Interviewer: The target is an Hpt domain protein from Gammaproteobacteria.

Target sequence: MSHIDTQLLQQYIDMLGLAGIEESVRAFHNVIPDYMEALETNLLAKDSGGFRKQAHKIKGACRSIGFKRLATEMEYFEKAPWSWPEVTQKVASWDSKYQEDRALLDTWLQQAGNG

Starting binder sequence: SDKKQEKEVKKLIQRFEILYEKYKKAKKKYKKAKKKEKKKGDSEELKRKIKKLEKKIKQIENLILHQYELLKAFDDHPIVREFFKKFLEYLAEQ

Folding the sequences together gives this model.
Amino acid sequence: MSHIDTQLLQQYIDMLGLAGIEESVRAFHNVIPDYMEALETNLLAKDSGGFRKQAHKIKGACRSIGFKRLATEMEYFEKAPWSWPEVTQKVASWDSKYQEDRALLDTWLQQAGNG
Amino acid sequence: SDKKQEKEVKKLIQRFEILYEKYKKAKKKYKKAKKKEKKKGDSEELKRKIKKLEKKIKQIENLILHQYELLKAFDDHPIVREFFKKFLEYLAEQ
């Protein structure tokens, strides 16, 4: 799936088993609300340097467990010549994208555990 | 809270350590295969074994890097800070 890096997830399963990747995914879900809150704080302050630095941090976390589309959007926040109205809209829609991709990843892991 | 995060962090560190042990093991096998190639010359079977080990090592390195990035999300936690200190000291000795 273009949203999810299933090759990475399979590598985790091969080396650590399903439980290993599931623990990493749980850790991500536990930290991501705080990471997004920090991103929003920089947005409200119109702090471009802080916003881009936080986006870089979130990008790394997303890539680490295979959230490919979410990582691509964070790379855009980190590196692109965007405007504040543009990124405000994208940040406002983040949770919807996150819940969608979370469901896809969970479904893939469930199928991999049955196979 | 810090107590809830402590349990998750310890499990992540444990997974990192398992990956690193697998990495060391694969590097040892690679060294042995390269030594055998130097001594006896190569064969098709030995070439395949070396290629498989190179691929496995690269995959483990990629997973270690990803686990490192995830642990950085907890870099304010004292257990993670101590782990990074110890791991960086270990790497400096290699």
């Amino acid at each position: 799936m273009s949203h999810i890096d299933t090759q990475l997830l399979q590598q985790y399963i091969d080396m650590l088993g399903l439980a290993g990747i599931e623990e990493s995914v749980r850790a991500f879900h536990n930290v991501i609300p705080d990471y997004m809150e920090a991103l929003e704080t920089n947005l409200l302050a119109k702090d471009s340097g802080g916003f881009r630095k936080q986006a870089h941090k979130i990008k790394g976390a997303c890539r680490s467990i295979g959230f490919k589309r979410l990582a691509t959007e964070m790379e855009y926040f980190e590196k692109a010549p965007w405007s504040w109205p543009e990124v405000t809209q994208k940040v406002a829609s983040w949770d919807s994208k996150y819940q969608e991709d979370r469901a896809l990843l969970d479904t893939w892991l469930q199928q991999a555990g049955n196979g | 809270s810090d107590k809830k995060q402590e349990k998750e962090v310890k499990k992540l560190i444990q997974r990192f350590e398992i990956l690193y042990e697998k990495y060391k093991k694969a590097k040892k096998k690679y060294k042995k295969a390269k030594k055998k190639e130097k001594k006896k010359g190569d064969s098709e079977e030995l070439k395949r074994k070396i290629k498989k080990l190179e691929k496995k090592i690269k995959q483990i390195e990629n997973l270690i890097l990803h686990q490192y990035e995830l642990l950085k999300a907890f870099d304010d936690h004292p257990i993670v800070r101590e782990f990074f200190k110890k791991f960086l000291e270990y790497l400096a000795e290699q």

Designer: All structures and binding effects here are computational predictions, and none comes from an experimental measurement.

Interviewer: Is there any predicted binding benefit from K72R/A73R?

Designer: None, it's a large liability. On the binder's second helix, A73 rests against target V31 and Y35, with a backbone hydrogen bond to Y35, while K72 only grazes the target. The mutant has no reliably modelled complex. Arginine may be too bulky for the alanine's place, though either replacement could be responsible.

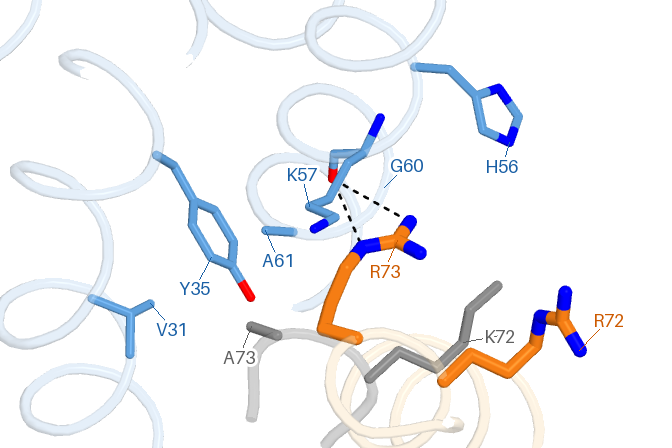
K72R/A73R near target V31, Y35 and K57, with old side chains gray, new ones orange and target residues blue. Each close-up shows one of several predicted models, with close polar atoms joined by dashes; the description keeps to bonds found in a majority of the models.

Interviewer: Is predicted binding gained or reduced with Q59H?

Designer: Greatly reduced. Binder Q59, also on the second helix, just brushes target Q11 and M15, yet histidine leaves no dependable binding arrangement. Such light contact doesn't explain so large an effect.

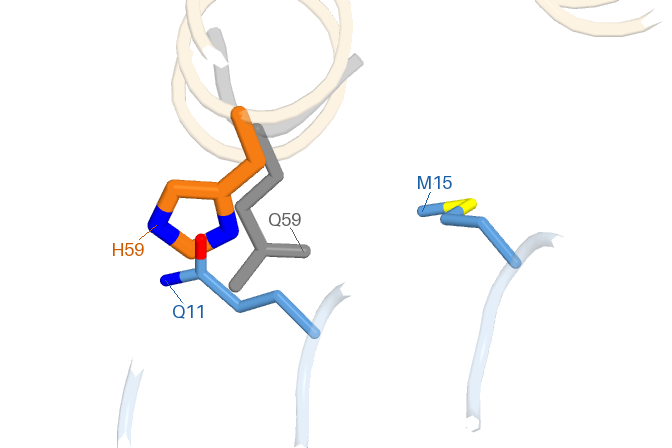
Q59H beside target Q11 and M15.

Interviewer: Does K29L/H66R retain, exceed or fall short of the parent sequence's modelled binding?

Designer: It exceeds it and becomes the parent sequence. Position 29, on the first helix, makes no lasting target contact either way. Binder R66 keeps the histidine's contacts with target L8 and S64 and its hydrogen bond to the backbone of target R63. That puts like charges close together, but binder E69 gains a salt bridge to R63, which may compensate. Neither replacement can be credited alone.

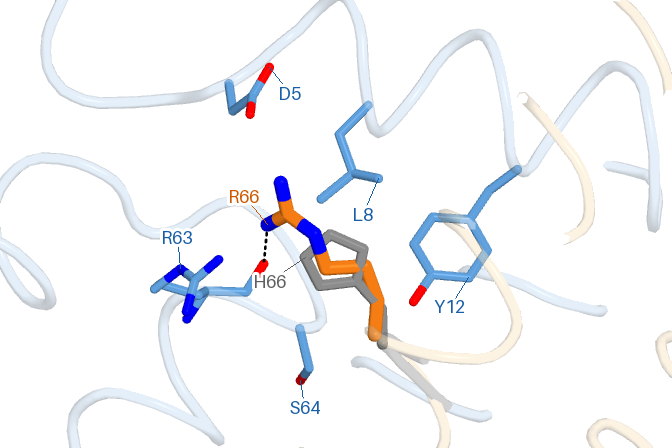
H66R among target L8, R63 and S64.

Interviewer: Does Q67S leave predicted binding unchanged?

Designer: Yes, roughly, so the parent sequence stays. Binder Q67 hydrogen-bonds to target Y12 and S24, whereas the shorter serine hardly reaches Y12. Elsewhere, binder D76 gains a salt bridge to target K57. Either that offsets the loss, or the hydrogen bonds add little over what water would offer those groups.

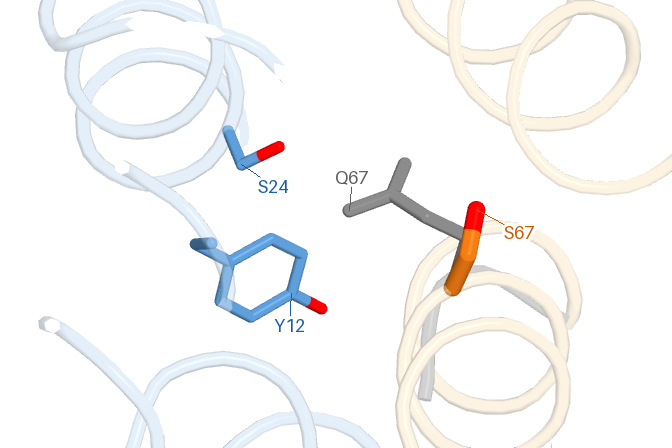
Q67S near target Y12 and S24.

Interviewer: Is the binder with Q5R/F74M expected to be weaker or stronger?

Designer: Neither, and we keep the parent sequence. Position 5 is peripheral with either residue. Binder F74 lies against target A27 and V31, while methionine only skims V31 and Y35. Binder L70 and A73 lose contact with target F28 and Y35 respectively, and a salt bridge to target K57 goes. In exchange, binder R66 pairs with target D5 and binder A73 meets target A61, so the changes may cancel.

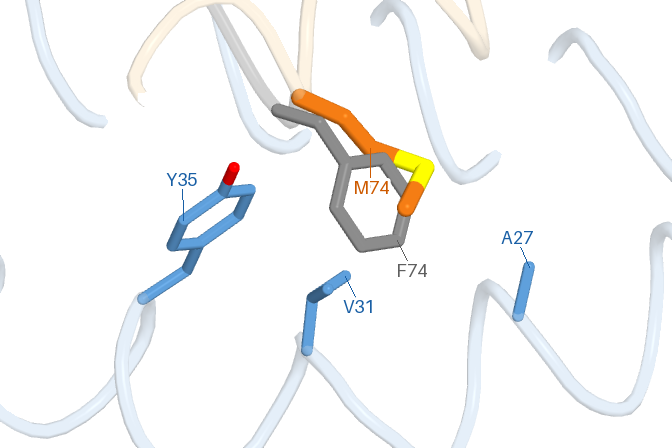
F74M near target A27, V31 and Y35.

Interviewer: Does L63P/Q67N lose predicted affinity for the target?

Designer: Yes, a great deal, and no convincing complex emerges. Binder L63 nestles against target Q11, Y12 and M15. Proline would remove much of that nonpolar contact and, lacking a backbone amide hydrogen, could distort the second helix. Since position 67 tolerates serine, proline is the likelier cause, although asparagine isn't cleared.

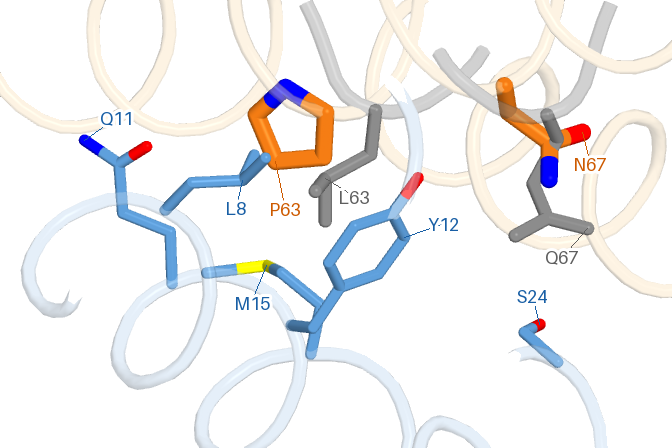
L63P/Q67N with target Q11, Y12, M15 and S24.

Interviewer: Any computed benefit from L12I/L70I?

Designer: None, it's a severe setback. Binder L12 on the first helix contacts target S24 and A27, and L70 on the second contacts S24 and F28. The mutant's placement on the target is uncertain. Isoleucine is just as hydrophobic but branches closer to the backbone, so I infer that shape matters at one or both positions.

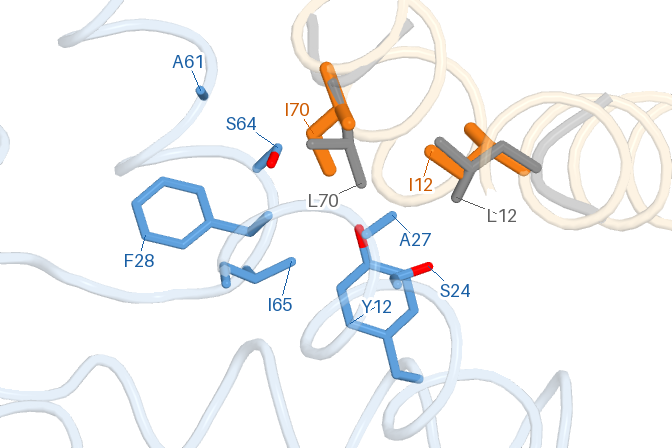
L12I/L70I overlaid on the parent sequence's pose, near target S24, A27 and F28.

Interviewer: With R15E/L19F, is modelled binding gained or reduced?

Designer: Sharply reduced, with no trustworthy docked structure. On the first helix, binder R15 touches target G20 and forms a salt bridge with E23, while binder L19 sits against target L16. Glutamate could repel E23, and phenylalanine needs more room than leucine. This mutant can't separate those possibilities.

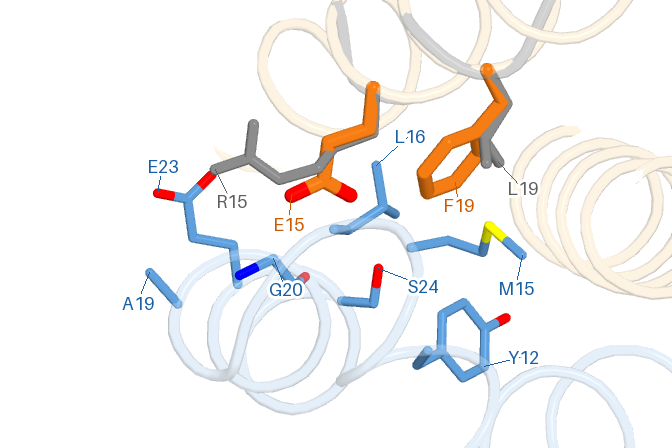
R15E/L19F overlaid on the parent sequence's pose, near target L16, G20 and E23.

Interviewer: How does A73Y compare with the parent sequence in predicted binding?

Designer: It falls far short. Binder A73 sits against target Y35, close enough for its backbone to make a hydrogen bond, and tyrosine gives no reliable complex. This single replacement suggests there is little room here, which also fits the earlier result with arginine.

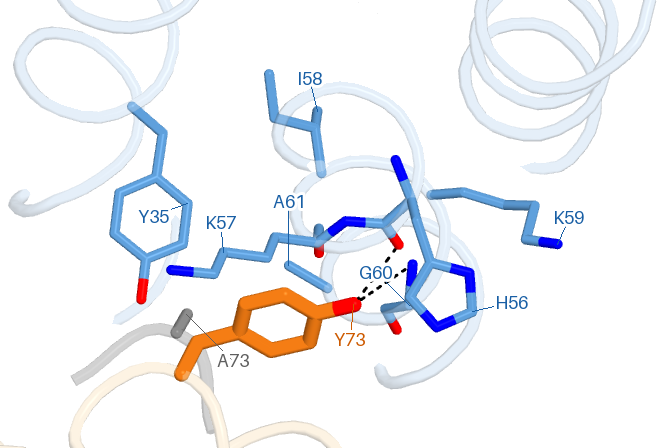
A73Y near target Y35, K57 and A61.

Interviewer: Does K72V/A73Y leave expected binding unchanged?

Designer: No, it drops steeply, again without a credible bound structure. Binder K72 has only glancing contact with target Y35 and K57, and shortening it to valine doesn't rescue the tyrosine. A73Y is damaging by itself, so we learn little about valine.

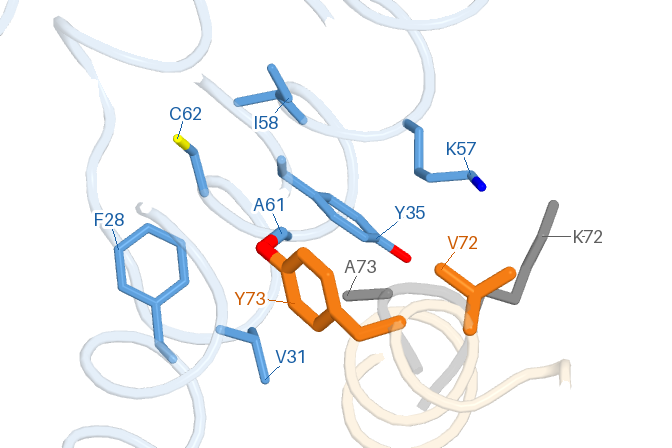
K72V/A73Y near target V31, Y35 and K57.

Interviewer: Weaker or stronger in the predictions: the binder with K72W?

Designer: Much weaker. With tryptophan, the binder has no well-defined position on the target. The lysine's faint contacts with target Y35 and K57 don't account for that. A large rigid ring may fit poorly at this edge, but that is a guess.

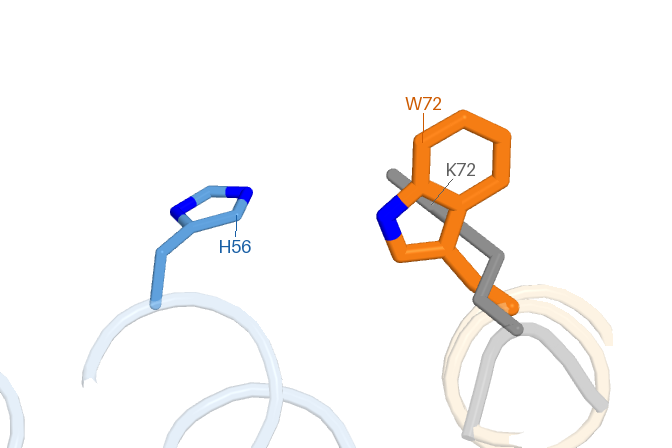
K72W near target H56.

Interviewer: Is R15N predicted to lose affinity?

Designer: No, it gains a lot and becomes the parent sequence. The arginine's salt bridge to target E23 goes, but binder N15 lies against target L16 and hydrogen-bonds to the backbone of G20. Binder K22 also gains contact with target M15, while salt bridges to target R63 and K57 disappear. Glycine leaves the backbone accessible, so a short, neutral amide plausibly fits better here than a long, charged side chain.

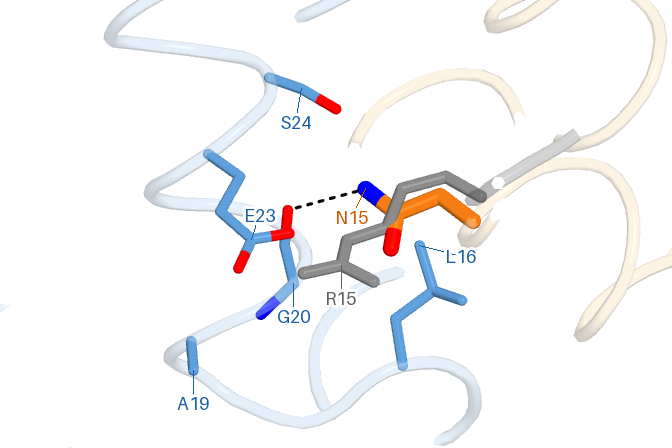
R15N beside target L16, G20 and E23.

Interviewer: Does I60K bring any predicted binding benefit?

Designer: No, it's a liability. On the second helix, both isoleucine and lysine contact target M15, but binder K56 loses its hold on that methionine. A new hydrogen bond from binder N15 to target E23 doesn't make up the difference. The nonpolar M15 probably prefers an uncharged, hydrophobic neighbor.

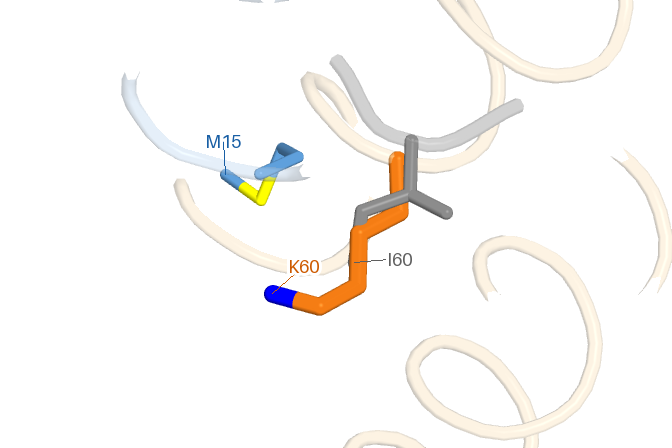
I60K beside target M15.

Interviewer: Is computed binding gained or reduced with Q14R/Q59I?

Designer: Gained, and this is now the parent sequence. Position 14, on the first helix, has no persistent target contact before or after. Binder I59 settles against target Q11, which the glutamine only brushed. Given the histidine result, a compact aliphatic side chain may suit this spot better than a polar ring, although R14 could share the credit.

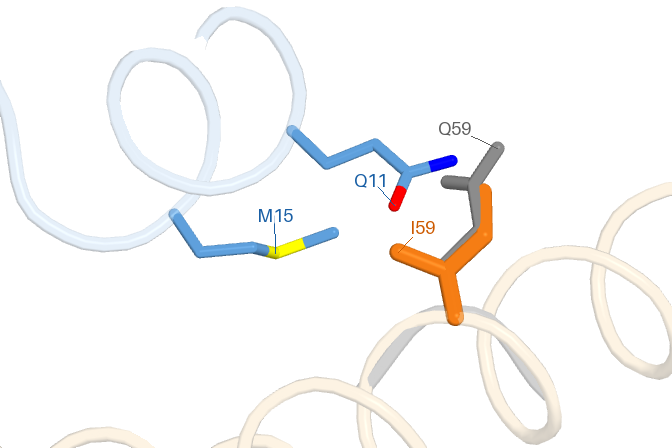
Q59I beside target Q11 and M15.

Interviewer: Does L19F alone retain, exceed or fall short of the parent sequence's predicted binding?

Designer: It falls short by a wide margin. Binder L19 contacts target M15 and L16. Phenylalanine keeps those and reaches target Y12, but binder Q67 no longer rests against Y12. The ring may crowd its neighbors, so extra contact needn't mean a better fit. It also means the R15E/L19F loss can't simply be blamed on glutamate.

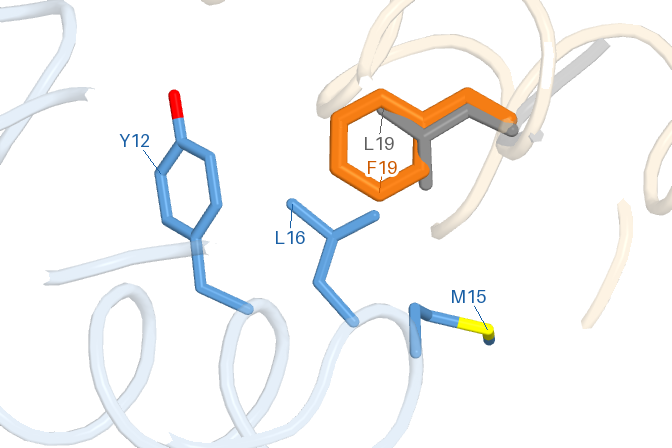
L19F among target Y12, M15 and L16.

Interviewer: Does K11A leave modelled binding unchanged?

Designer: No, it goes up, and the replacement joins the parent sequence. On the first helix, binder K11 touches target E23 but puts a positive charge near target R26. Alanine keeps the contact without the charge. Binder R14 now forms a salt bridge with E23, N15 hydrogen-bonds to target S24, and E8 meets target N30, though E69 leaves target G60. Less repulsion and more room for neighbors could both contribute.

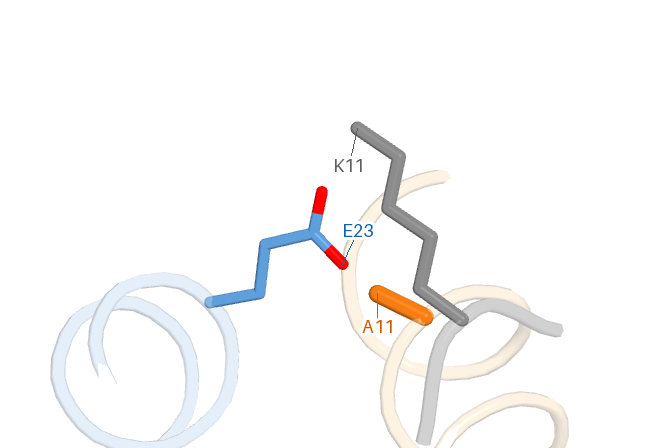
K11A beside target E23.

Interviewer: Is predicted binding weaker or stronger with E8N?

Designer: Neither, so the parent sequence stands. Binder E8, early in the first helix, contacts target A27 and N30, while asparagine keeps only A27. The negative charge and the N30 contact both seem dispensable.

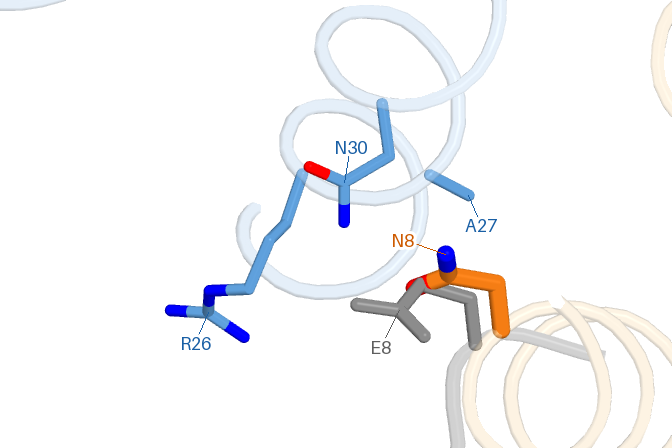
E8N near target R26, A27 and N30.

Interviewer: Does the S43G mutant lose computed affinity?

Designer: No, it's about the same, and the replacement isn't carried forward. Position 43 is in a binder loop, where neither residue has sustained contact with the target. Loops often accommodate glycine's flexibility.

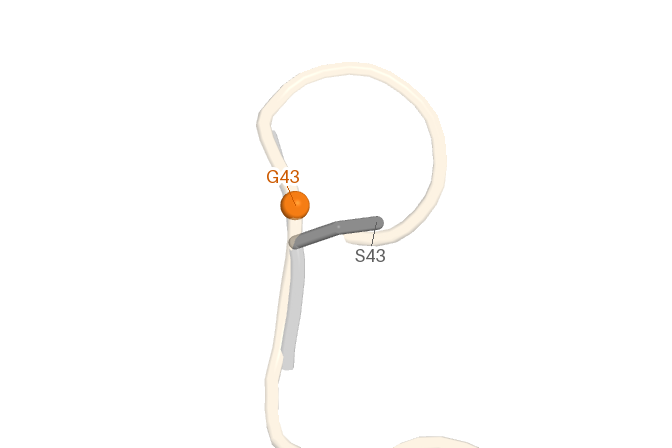
S43G, with no target residue close enough to draw.

Interviewer: Any predicted binding benefit from K36G?

Designer: No real benefit or harm, so the parent sequence is kept. Position 36 is on the first helix and doesn't engage the target with either residue. Glycine can destabilize a helix, but no cost shows in this comparison.

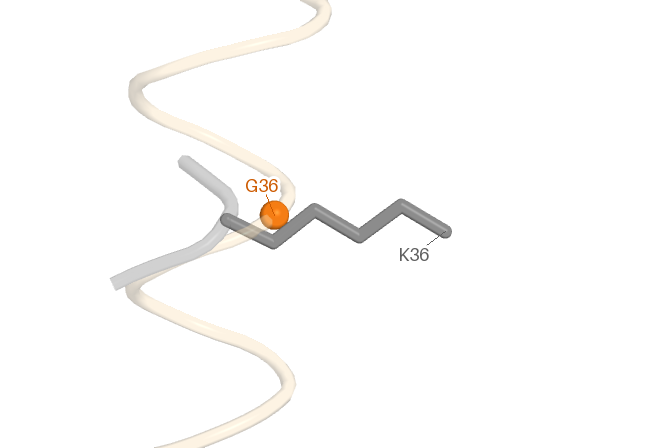
K36G, with no target residue near enough to be shown.

Interviewer: Which design is best overall?

Designer: The one carrying K11A/Q14R/R15N/K29L/Q59I/H66R. Its modelled interface is confident, and its predicted binding is far better than that of the starting design.

Final binder sequence: SDKKQEKEVKALIRNFEILYEKYKKAKKLYKKAKKKEKKKGDSEELKRKIKKLEKKIKIIENLILRQYELLKAFDDHPIVREFFKKFLEYLAEQ

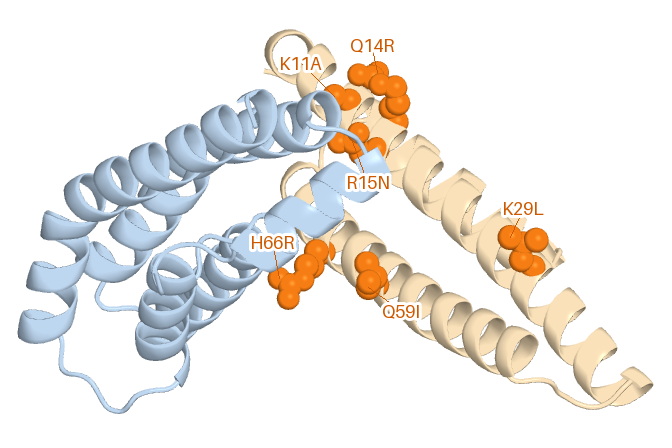
The whole final complex, with the target pale blue, the binder pale orange and side chains that differ from the start as orange spheres.

Interviewer: What does this target want from a binder?

Designer: The predictions favor two helices presenting closely fitted nonpolar side chains to the target's helices. Binder L19, I60 and L63 surround target M15, with I59 against target Q11. Binder L12 and L70 cover target S24, A27 and F28, and a small A73 sits against V31 and Y35. Binder F74 adds to that patch, though methionine is tolerated alongside Q5R.

Among the polar contacts, they favor a short, neutral N15 reaching the backbone of target G20 and hydrogen-bonding to S24, and a small, uncharged residue at binder position 11, near target R26. Binder R14 pairs with target E23 and R66 bonds to the backbone of target R63, although each arrives with another replacement. Positions 8, 36, 43 and 67 tolerate the single replacements tried.

They disfavor bulky side chains at binder position 73, aromatic rings at 19 and 72, histidine at 59 and lysine at 60. Proline at 63 and isoleucine at 12 and 70 are also suspect, on evidence from paired replacements only. Overall, a close fit appears to matter more here than extra bulk or additional salt bridges.